The starting design is a 121-residue nanobody that sits against the helices of the phosphocarrier protein HPr from Actinomycetes, using its framework as well as its CDR loops. All structures and binding effects described here are computed predictions, not measurements.

Target: MAERRVKVGSSVGLHARPANLFCSAAKQQPAKVTIGTADGERGPVDAASILSVMGLGVRSGEEVVLTSSDDADGETAVATLADLLVRDLDSAPA

Starting nanobody: QVQLQESGGGVVGPGGSLRLACAFSGRTSGIYAIAWFRQTPGEERDFVAAIILSGGSTSYGDFVEGRFTITRDNAKNTVNLQMNFLKPEDTADYYCAALIRIRSGIYEFYWGQGTQVTVSS

In silico complex, binder last:
Amino acid sequence: MAERRVKVGSSVGLHARPANLFCSAAKQQPAKVTIGTADGERGPVDAASILSVMGLGVRSGEEVVLTSSDDADGETAVATLADLLVRDLDSAPA
Amino acid sequence: QVQLQESGGGVVGPGGSLRLACAFSGRTSGIYAIAWFRQTPGEERDFVAAIILSGGSTSYGDFVEGRFTITRDNAKNTVNLQMNFLKPEDTADYYCAALIRIRSGIYEFYWGQGTQVTVSS
Repeated sequence: MAERRVKVGSSVGLHARPANLFCSAAKQQPAKVTIGTADGERGPVDAASILSVMGLGVRSGEEVVLTSSDDADGETAVATLADLLVRDLDSAPA
Repeated sequence: QVQLQESGGGVVGPGGSLRLACAFSGRTSGIYAIAWFRQTPGEERDFVAAIILSGGSTSYGDFVEGRFTITRDNAKNTVNLQMNFLKPEDTADYYCAALIRIRSGIYEFYWGQGTQVTVSS
């Protein structure tokens, strides 16, 4: 499976506004992505589902795991979303 | 426009219960979900709970730990948040929000005015 581990770079974690930006990006990917906490305690959930993502309660600096299909589309999807999450979404262009 | 009115806030001791209500009205046909958030001074709003109006699926923030229950009264256009086993850290302004679909996977948040919940020993 295509997989990336990333620490969330947002200074306020994956709350309503950063979650909306992340989920919008996830919807645009060529493959479905799931997200969960790296310790396995929460998730995985559909990365395009804003309610599920917000329900994870991901904090600033917390490590998450992105997972997708084992093909080029899945690799692109997890790489794109991981790059987005490592950034400070509160100061990122909309 | 959609209009939201929160009620049910107040002061309670630790371990107590409160029931919040969110009455929604106006242009309600586009609402995907009704959600509760909470905010303490100087902090971002934290997700508490949501209910998808189609089908009634619910979601909860991690800190809820099974203590809160969100329900919808379809006949009254009201969403309720039953809060049990309240802790001092639950002290916050609680906001109702309507999530209205702008396009696939993207939502606009419409907020109520908030209701204060205070849990003090």

Numbering is sequential along each chain, rather than following an antibody scheme. The binder's Tyr32, Ala50, Ile52 and Ser59 surround target Leu51, while framework Phe37 and Phe47 cover target Met54. In CDR3, Tyr107 and Phe109 reach target Ile50 and Ala16, respectively. All mutations below are in the binder.

## Design 1: positions 52 and 106

Isoleucine 52 to valine shortens a CDR2 side chain resting on target Leu51, and isoleucine 106 to leucine reshapes a CDR3 residue grazing target Asn20 and Ser24. This design is predicted to bind more strongly than the start, and both mutations carry forward. Val52 only brushes Leu51, but Leu106 settles against Asn20, perhaps because leucine branches farther from the backbone.

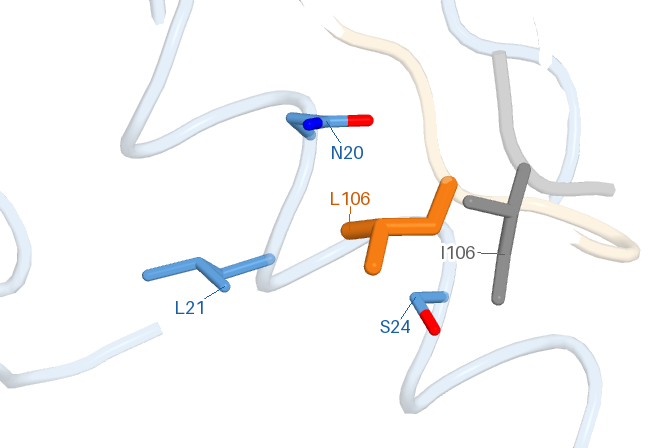
Isoleucine 106 to leucine near target Asn20, Leu21 and Ser24, with the old side chain gray, the new one orange and target residues blue. Here and below, any dashes link polar atoms that lie close in one sampled model; the text goes by what most predictions agree on, which may be fewer bonds.

## Design 2: positions 59, 99 and 109

The mutations are serine 59 to asparagine, leucine 99 to glutamate and phenylalanine 109 to tyrosine. Ser59 hydrogen-bonds to target Leu51's backbone, Leu99 skims target Ile50 and Leu51, and Phe109 lies against target Ala16, Asn20, Ile50 and Met54. Predicted affinity is lower than for the best design so far. No reliable pose emerges, though a charge and a hydroxyl may be costly on this mostly nonpolar patch.

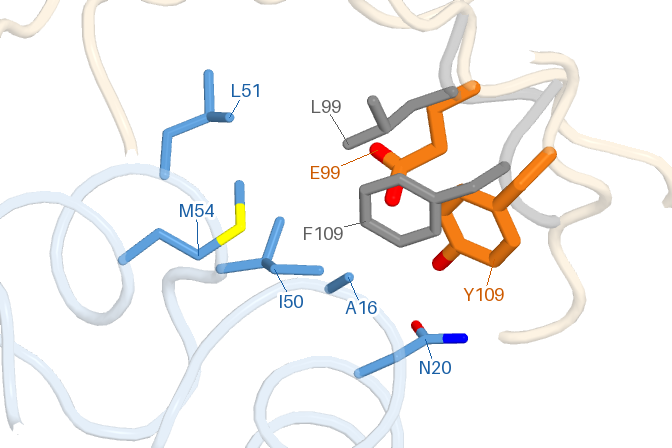
Phenylalanine 109 to tyrosine and leucine 99 to glutamate, overlaid on the earlier pose near target Ala16, Ile50 and Met54.

## Design 3: positions 102 and 109

Isoleucine 102 to arginine changes a CDR3 residue without lasting target contact, while phenylalanine 109 to alanine removes the ring between target Ala16 and Ile50. The computed verdict is far worse. The placement is uncertain, but a cavity where the ring sat is a plausible cause.

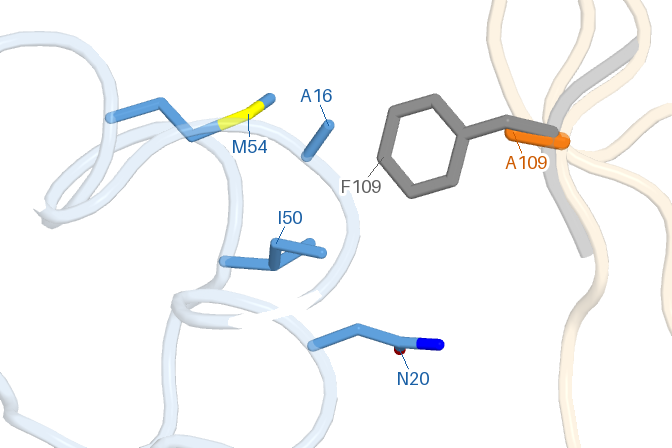
Phenylalanine 109 to alanine, overlaid on the earlier pose beside target Ala16, Asn20, Ile50 and Met54.

## Design 4: positions 57 and 59

In CDR2, serine 57 to arginine replaces a residue making no consistent contact, and serine 59 to glutamine replaces the one bonded to target Leu51. Predicted affinity improves, so both stay. Gln59 gives up the hydrogen bond but spreads over target Leu51, Ser52 and Gly55, and Arg57 grazes target Ser49, Leu51 and Ser52. Broader coverage apparently outweighs losing that bond and binder Phe109's contact with target Met54.

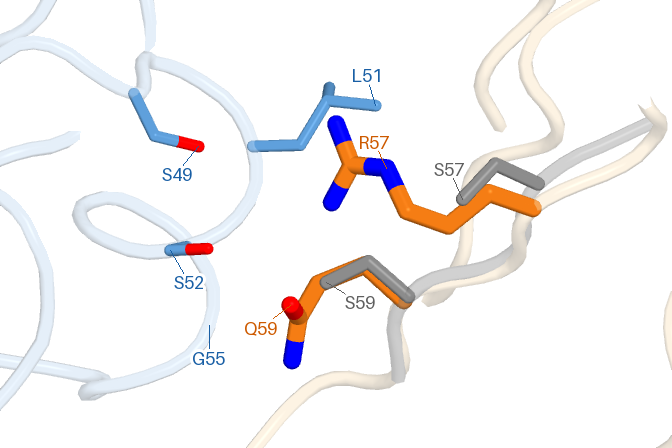
Serine 59 to glutamine and serine 57 to arginine beside target Ser49, Leu51, Ser52 and Gly55.

## Design 5: position 105

Glycine 105 to leucine adds a side chain where CDR3 skims target Asn20, Cys23, Ser24 and Lys27. Built from design 4, this is the weaker predicted binder. Leu105 leans on Lys27, but binder Gln59 loses target Ser52. The loop may need glycine's flexibility or close approach.

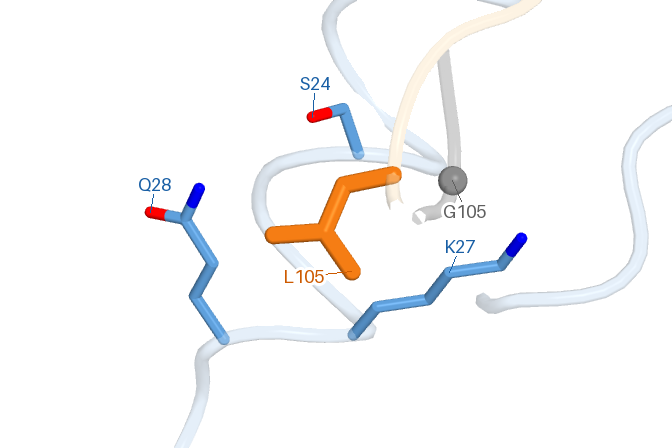
Glycine 105 to leucine near target Ser24, Lys27 and Gln28.

## Design 6: position 107

Tyrosine 107 to leucine alters a residue that rests on target Ile50 and hydrogen-bonds through its backbone to target Asn20. Modelled affinity is lower than for the best design so far. Both interactions survive, so the contacts don't explain it; a broad ring may simply fill the space better.

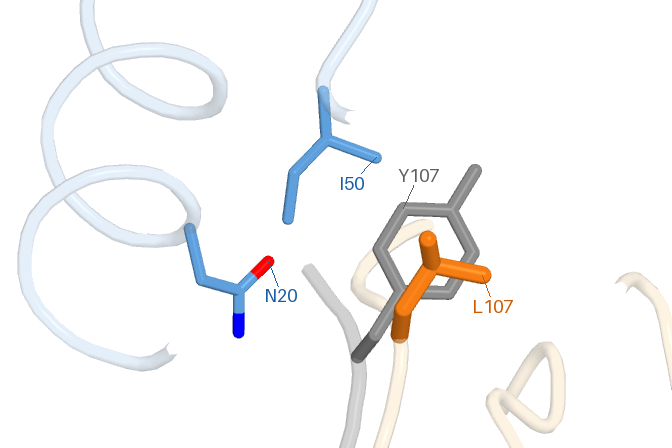
Tyrosine 107 to leucine beside target Asn20 and Ile50.

## Design 7: position 50

Alanine 50 to serine adds a hydroxyl to a small side chain touching target Leu51. The prediction comes out worse. Ser50 still meets Leu51, and binder Phe109 regains target Met54, but binder Gln59 loses target Gly55. A hydroxyl against leucine probably sheds water without gaining a hydrogen bond.

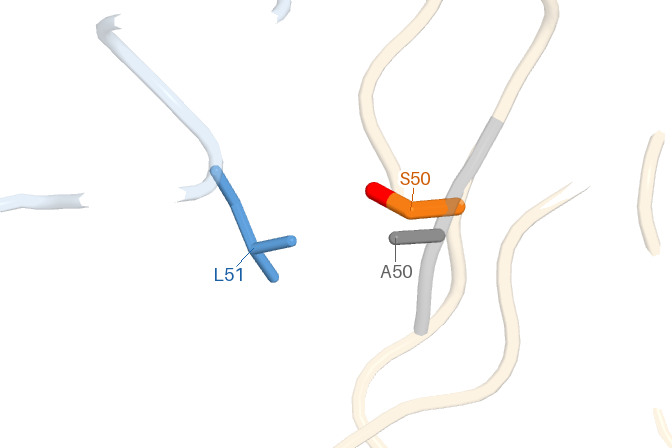
Alanine 50 to serine next to target Leu51.

## Design 8: positions 99 and 107

Leucine 99 to tyrosine and tyrosine 107 to arginine replace CDR3 residues that both press on target Ile50. Predicted affinity declines sharply. With no dependable pose, I can only suggest that extra bulk and charge suit this hydrophobic spot poorly.

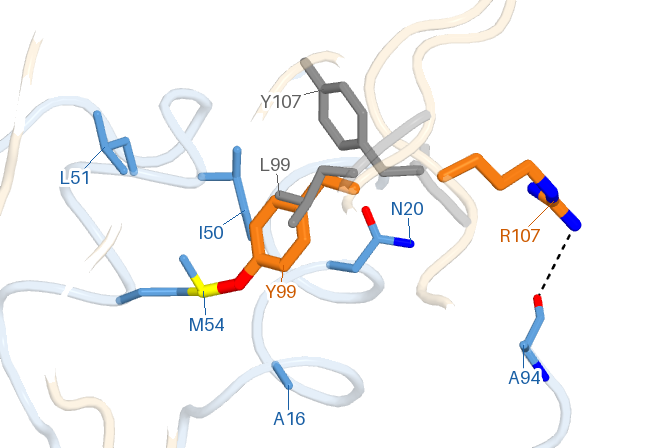
Tyrosine 107 to arginine and leucine 99 to tyrosine near target Asn20, Ile50 and Leu51.

## Design 9: positions 106 and 107

Leucine 106 to methionine changes a contact with target Asn20, and tyrosine 107 to lysine changes the ring on target Ile50. This is expected to be a much weaker binder than design 4. Both new residues still engage Asn20, but Lys107 leaves Ile50 and approaches target Lys27. Lost packing and charge repulsion probably both hurt.

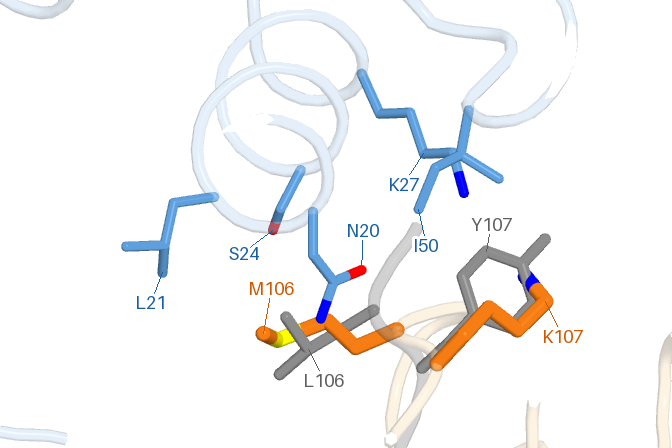
Tyrosine 107 to lysine and leucine 106 to methionine near target Asn20, Lys27 and Ile50.

## Design 10: positions 52 and 106

Valine 52 to proline affects a light contact with target Leu51, while leucine 106 to glycine removes a side chain lying on target Asn20. Computed affinity is far lower. The nanobody docks differently, with Pro52 out of contact and Gly106 brushing target Arg42, Gly55, Leu56 and Gly57. Either a distorted CDR2 or a lost CDR3 anchor could explain it.

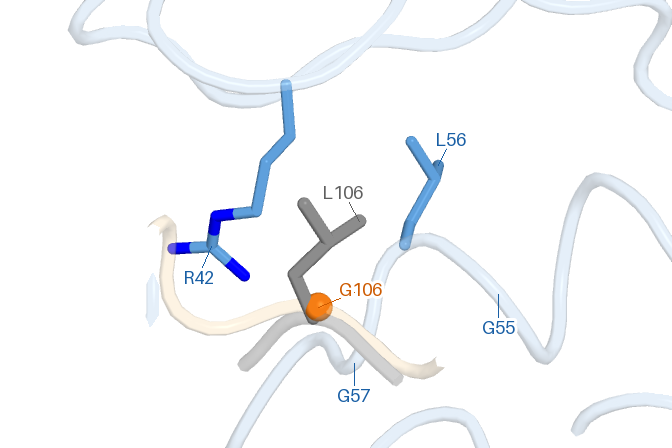
Leucine 106 to glycine, with the old binder overlaid on the new pose near target Arg42, Gly55, Leu56 and Gly57.

## Design 11: positions 57, 105 and 107

This design combines arginine 57 to lysine, glycine 105 to leucine and tyrosine 107 to glutamine. The old residues sit by target Leu51, Lys27 and Ile50, respectively. The predicted result is much worse, and no trustworthy pose appears. Leu105 and the loss of Tyr107 were each unfavorable alone, so this says little about Lys57.

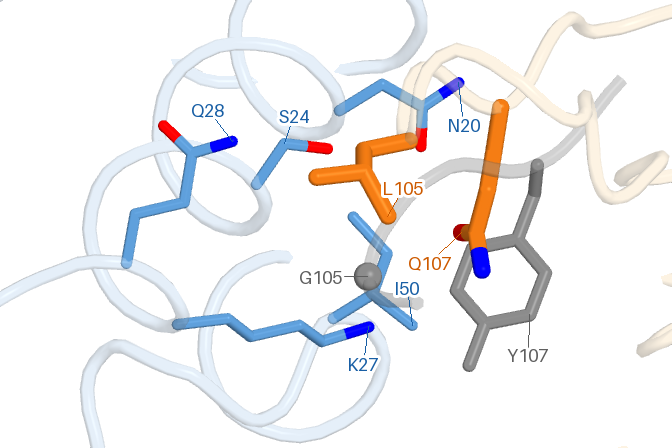
Tyrosine 107 to glutamine and glycine 105 to leucine near target Asn20, Lys27 and Ile50.

## Design 12: positions 50 and 106

Alanine 50 to tryptophan and leucine 106 to phenylalanine enlarge residues touching target Leu51 and Asn20, respectively. Modelled affinity falls steeply. Trp50 hydrogen-bonds to Leu51's backbone, Phe106 extends to target Leu21 and Ser24, and binder Ala33 and Glu44 gain contacts. However, binder Gln59 loses its hold on target Leu51, Ser52 and Gly55, possibly crowded out by the tryptophan.

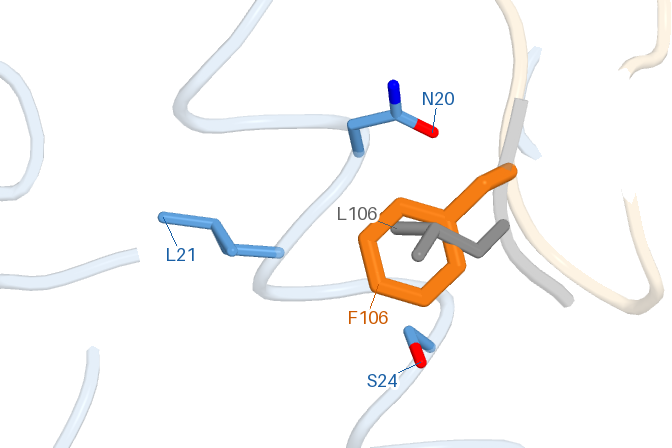
Leucine 106 to phenylalanine beside target Asn20, Leu21 and Ser24.

## Design 13: position 102

Isoleucine 102 to leucine changes a CDR3 residue with no persistent target contact. Built from design 4, this is the stronger predicted binder and becomes the best design so far. Leu102 also stays clear, yet binder Gly105 gains a backbone hydrogen bond to target Lys27, and binder Leu106 reaches target Leu21. The benefit probably comes through loop shape.

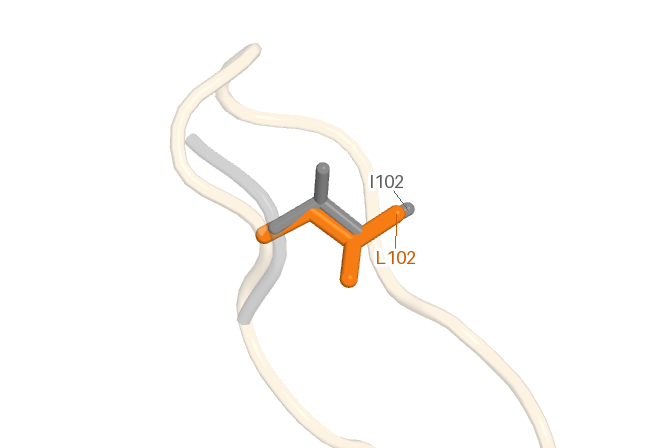
Isoleucine 102 to leucine, with no target residue close enough to draw.

## Design 14: positions 30, 32 and 101

CDR1 takes glycine 30 to asparagine, away from the interface, and tyrosine 32 to phenylalanine, against target Leu51. CDR3 takes arginine 101 to proline, near target Lys27. Predicted affinity is higher, and all three carry forward. Phe32 keeps Leu51, Asn30 and Pro101 make no steady contact, and binder Phe109 gains packing against target Asn20. Relieving repulsion with Lys27 or stiffening CDR3 could help, but the contributions can't be separated.

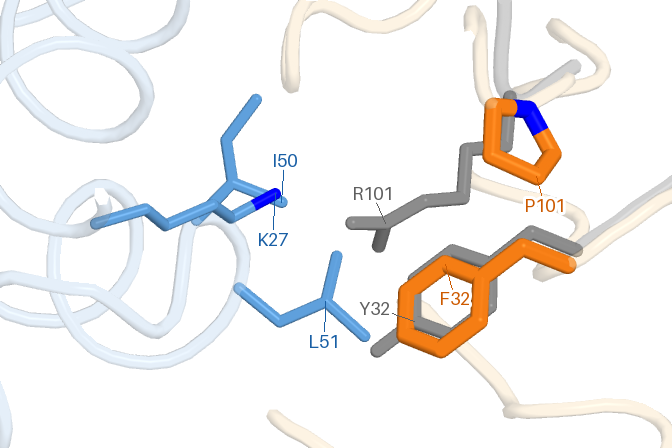
Tyrosine 32 to phenylalanine and arginine 101 to proline near target Lys27, Ile50 and Leu51.

## Design 15: positions 32 and 52

Phenylalanine 32 to leucine and valine 52 to leucine alter a firm and a light contact with target Leu51. The computed verdict is worse. Leu52 now presses on Leu51 while Leu32 drops away, suggesting that the added bulk cannot replace the ring.

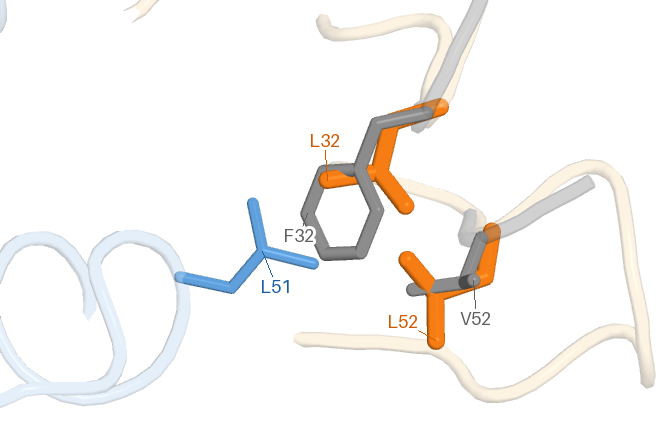
Valine 52 to leucine and phenylalanine 32 to leucine around target Leu51.

## Design 16: positions 32, 59 and 105

The mutations are phenylalanine 32 to histidine, glutamine 59 to aspartate and glycine 105 to alanine. Phe32 touches target Leu51, Gln59 spans target Leu51, Ser52 and Gly55, and Gly105 hydrogen-bonds to target Lys27. Expected affinity declines greatly. His32 disengages, Asp59 keeps only Leu51, and Ala105 touches Lys27 without the bond. Contacts also shift elsewhere, breaking binder Asp62's salt bridge to target Arg59, so the damage is probably shared.

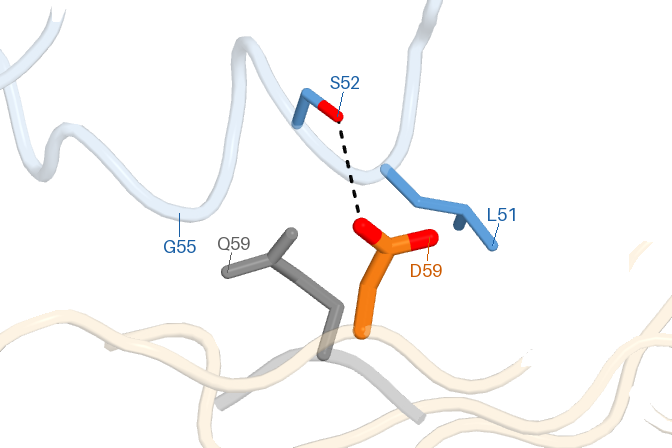
Glutamine 59 to aspartate beside target Leu51, Ser52 and Gly55.

## Design 17: positions 59 and 106

Glutamine 59 to serine shortens the residue spanning target Leu51, Ser52 and Gly55, while leucine 106 to proline replaces one covering target Asn20, Leu21 and Ser24. Against design 14, this is a far weaker predicted binder. Ser59 restores the hydrogen bond to Leu51 but reaches no further, Pro106 keeps only Asn20, and binder Gly105 loses its bond to target Lys27. Reduced coverage at both sites is the likely cause.

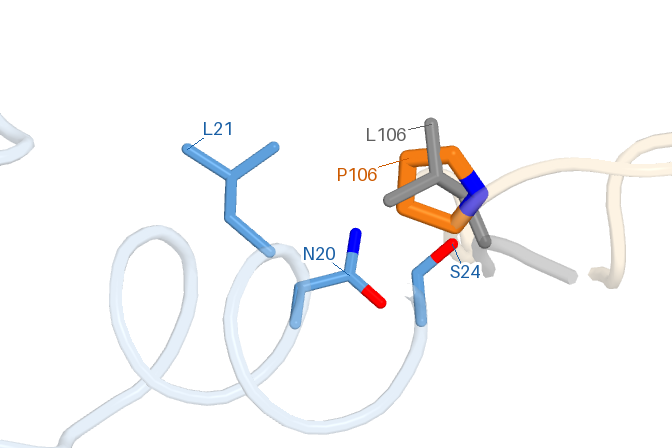
Leucine 106 to proline beside target Asn20, Leu21 and Ser24.

## The overall best design

Design 14 is the best overall, with a confidently modelled interface and far stronger predicted binding than the start. It accumulates Asn30, Phe32, Val52, Arg57, Gln59, Pro101, Leu102 and Leu106.

Final nanobody: QVQLQESGGGVVGPGGSLRLACAFSGRTSNIFAIAWFRQTPGEERDFVAAIVLSGGRTQYGDFVEGRFTITRDNAKNTVNLQMNFLKPEDTADYYCAALIPLRSGLYEFYWGQGTQVTVSS

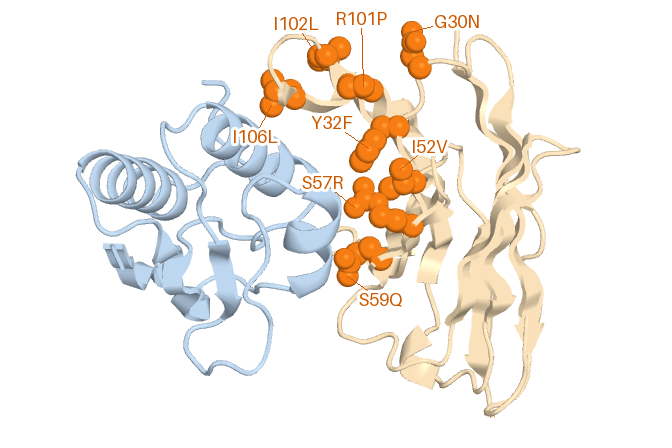
The final complex, with the target pale blue, the binder pale orange and side chains that differ from the start shown as orange spheres.

## What the target wants

The predictions favor close, mostly nonpolar coverage of target Ile50, Leu51 and Met54. Around Leu51, that means an aromatic ring at binder position 32, a small alanine at 50 and a glutamine at 59 long enough to reach target Gly55. Binder Leu99, Tyr107 and Phe109 cover Ile50, while framework Phe37 and Phe47, never varied here, cover Met54.

Along the helix from target Asn20 to Lys27, the models favor glycine at binder position 105, leucine at 106 and a loop shape that allows backbone hydrogen bonds from 104, 105 and 107. They argue against removing the rings at 107 or 109, polarity or bulk at 50, and positive charge near target Lys27. Many of these preferences come from combined mutations, so the firmest are the isolated ones: binder Ala50, Leu102, Gly105 and Tyr107.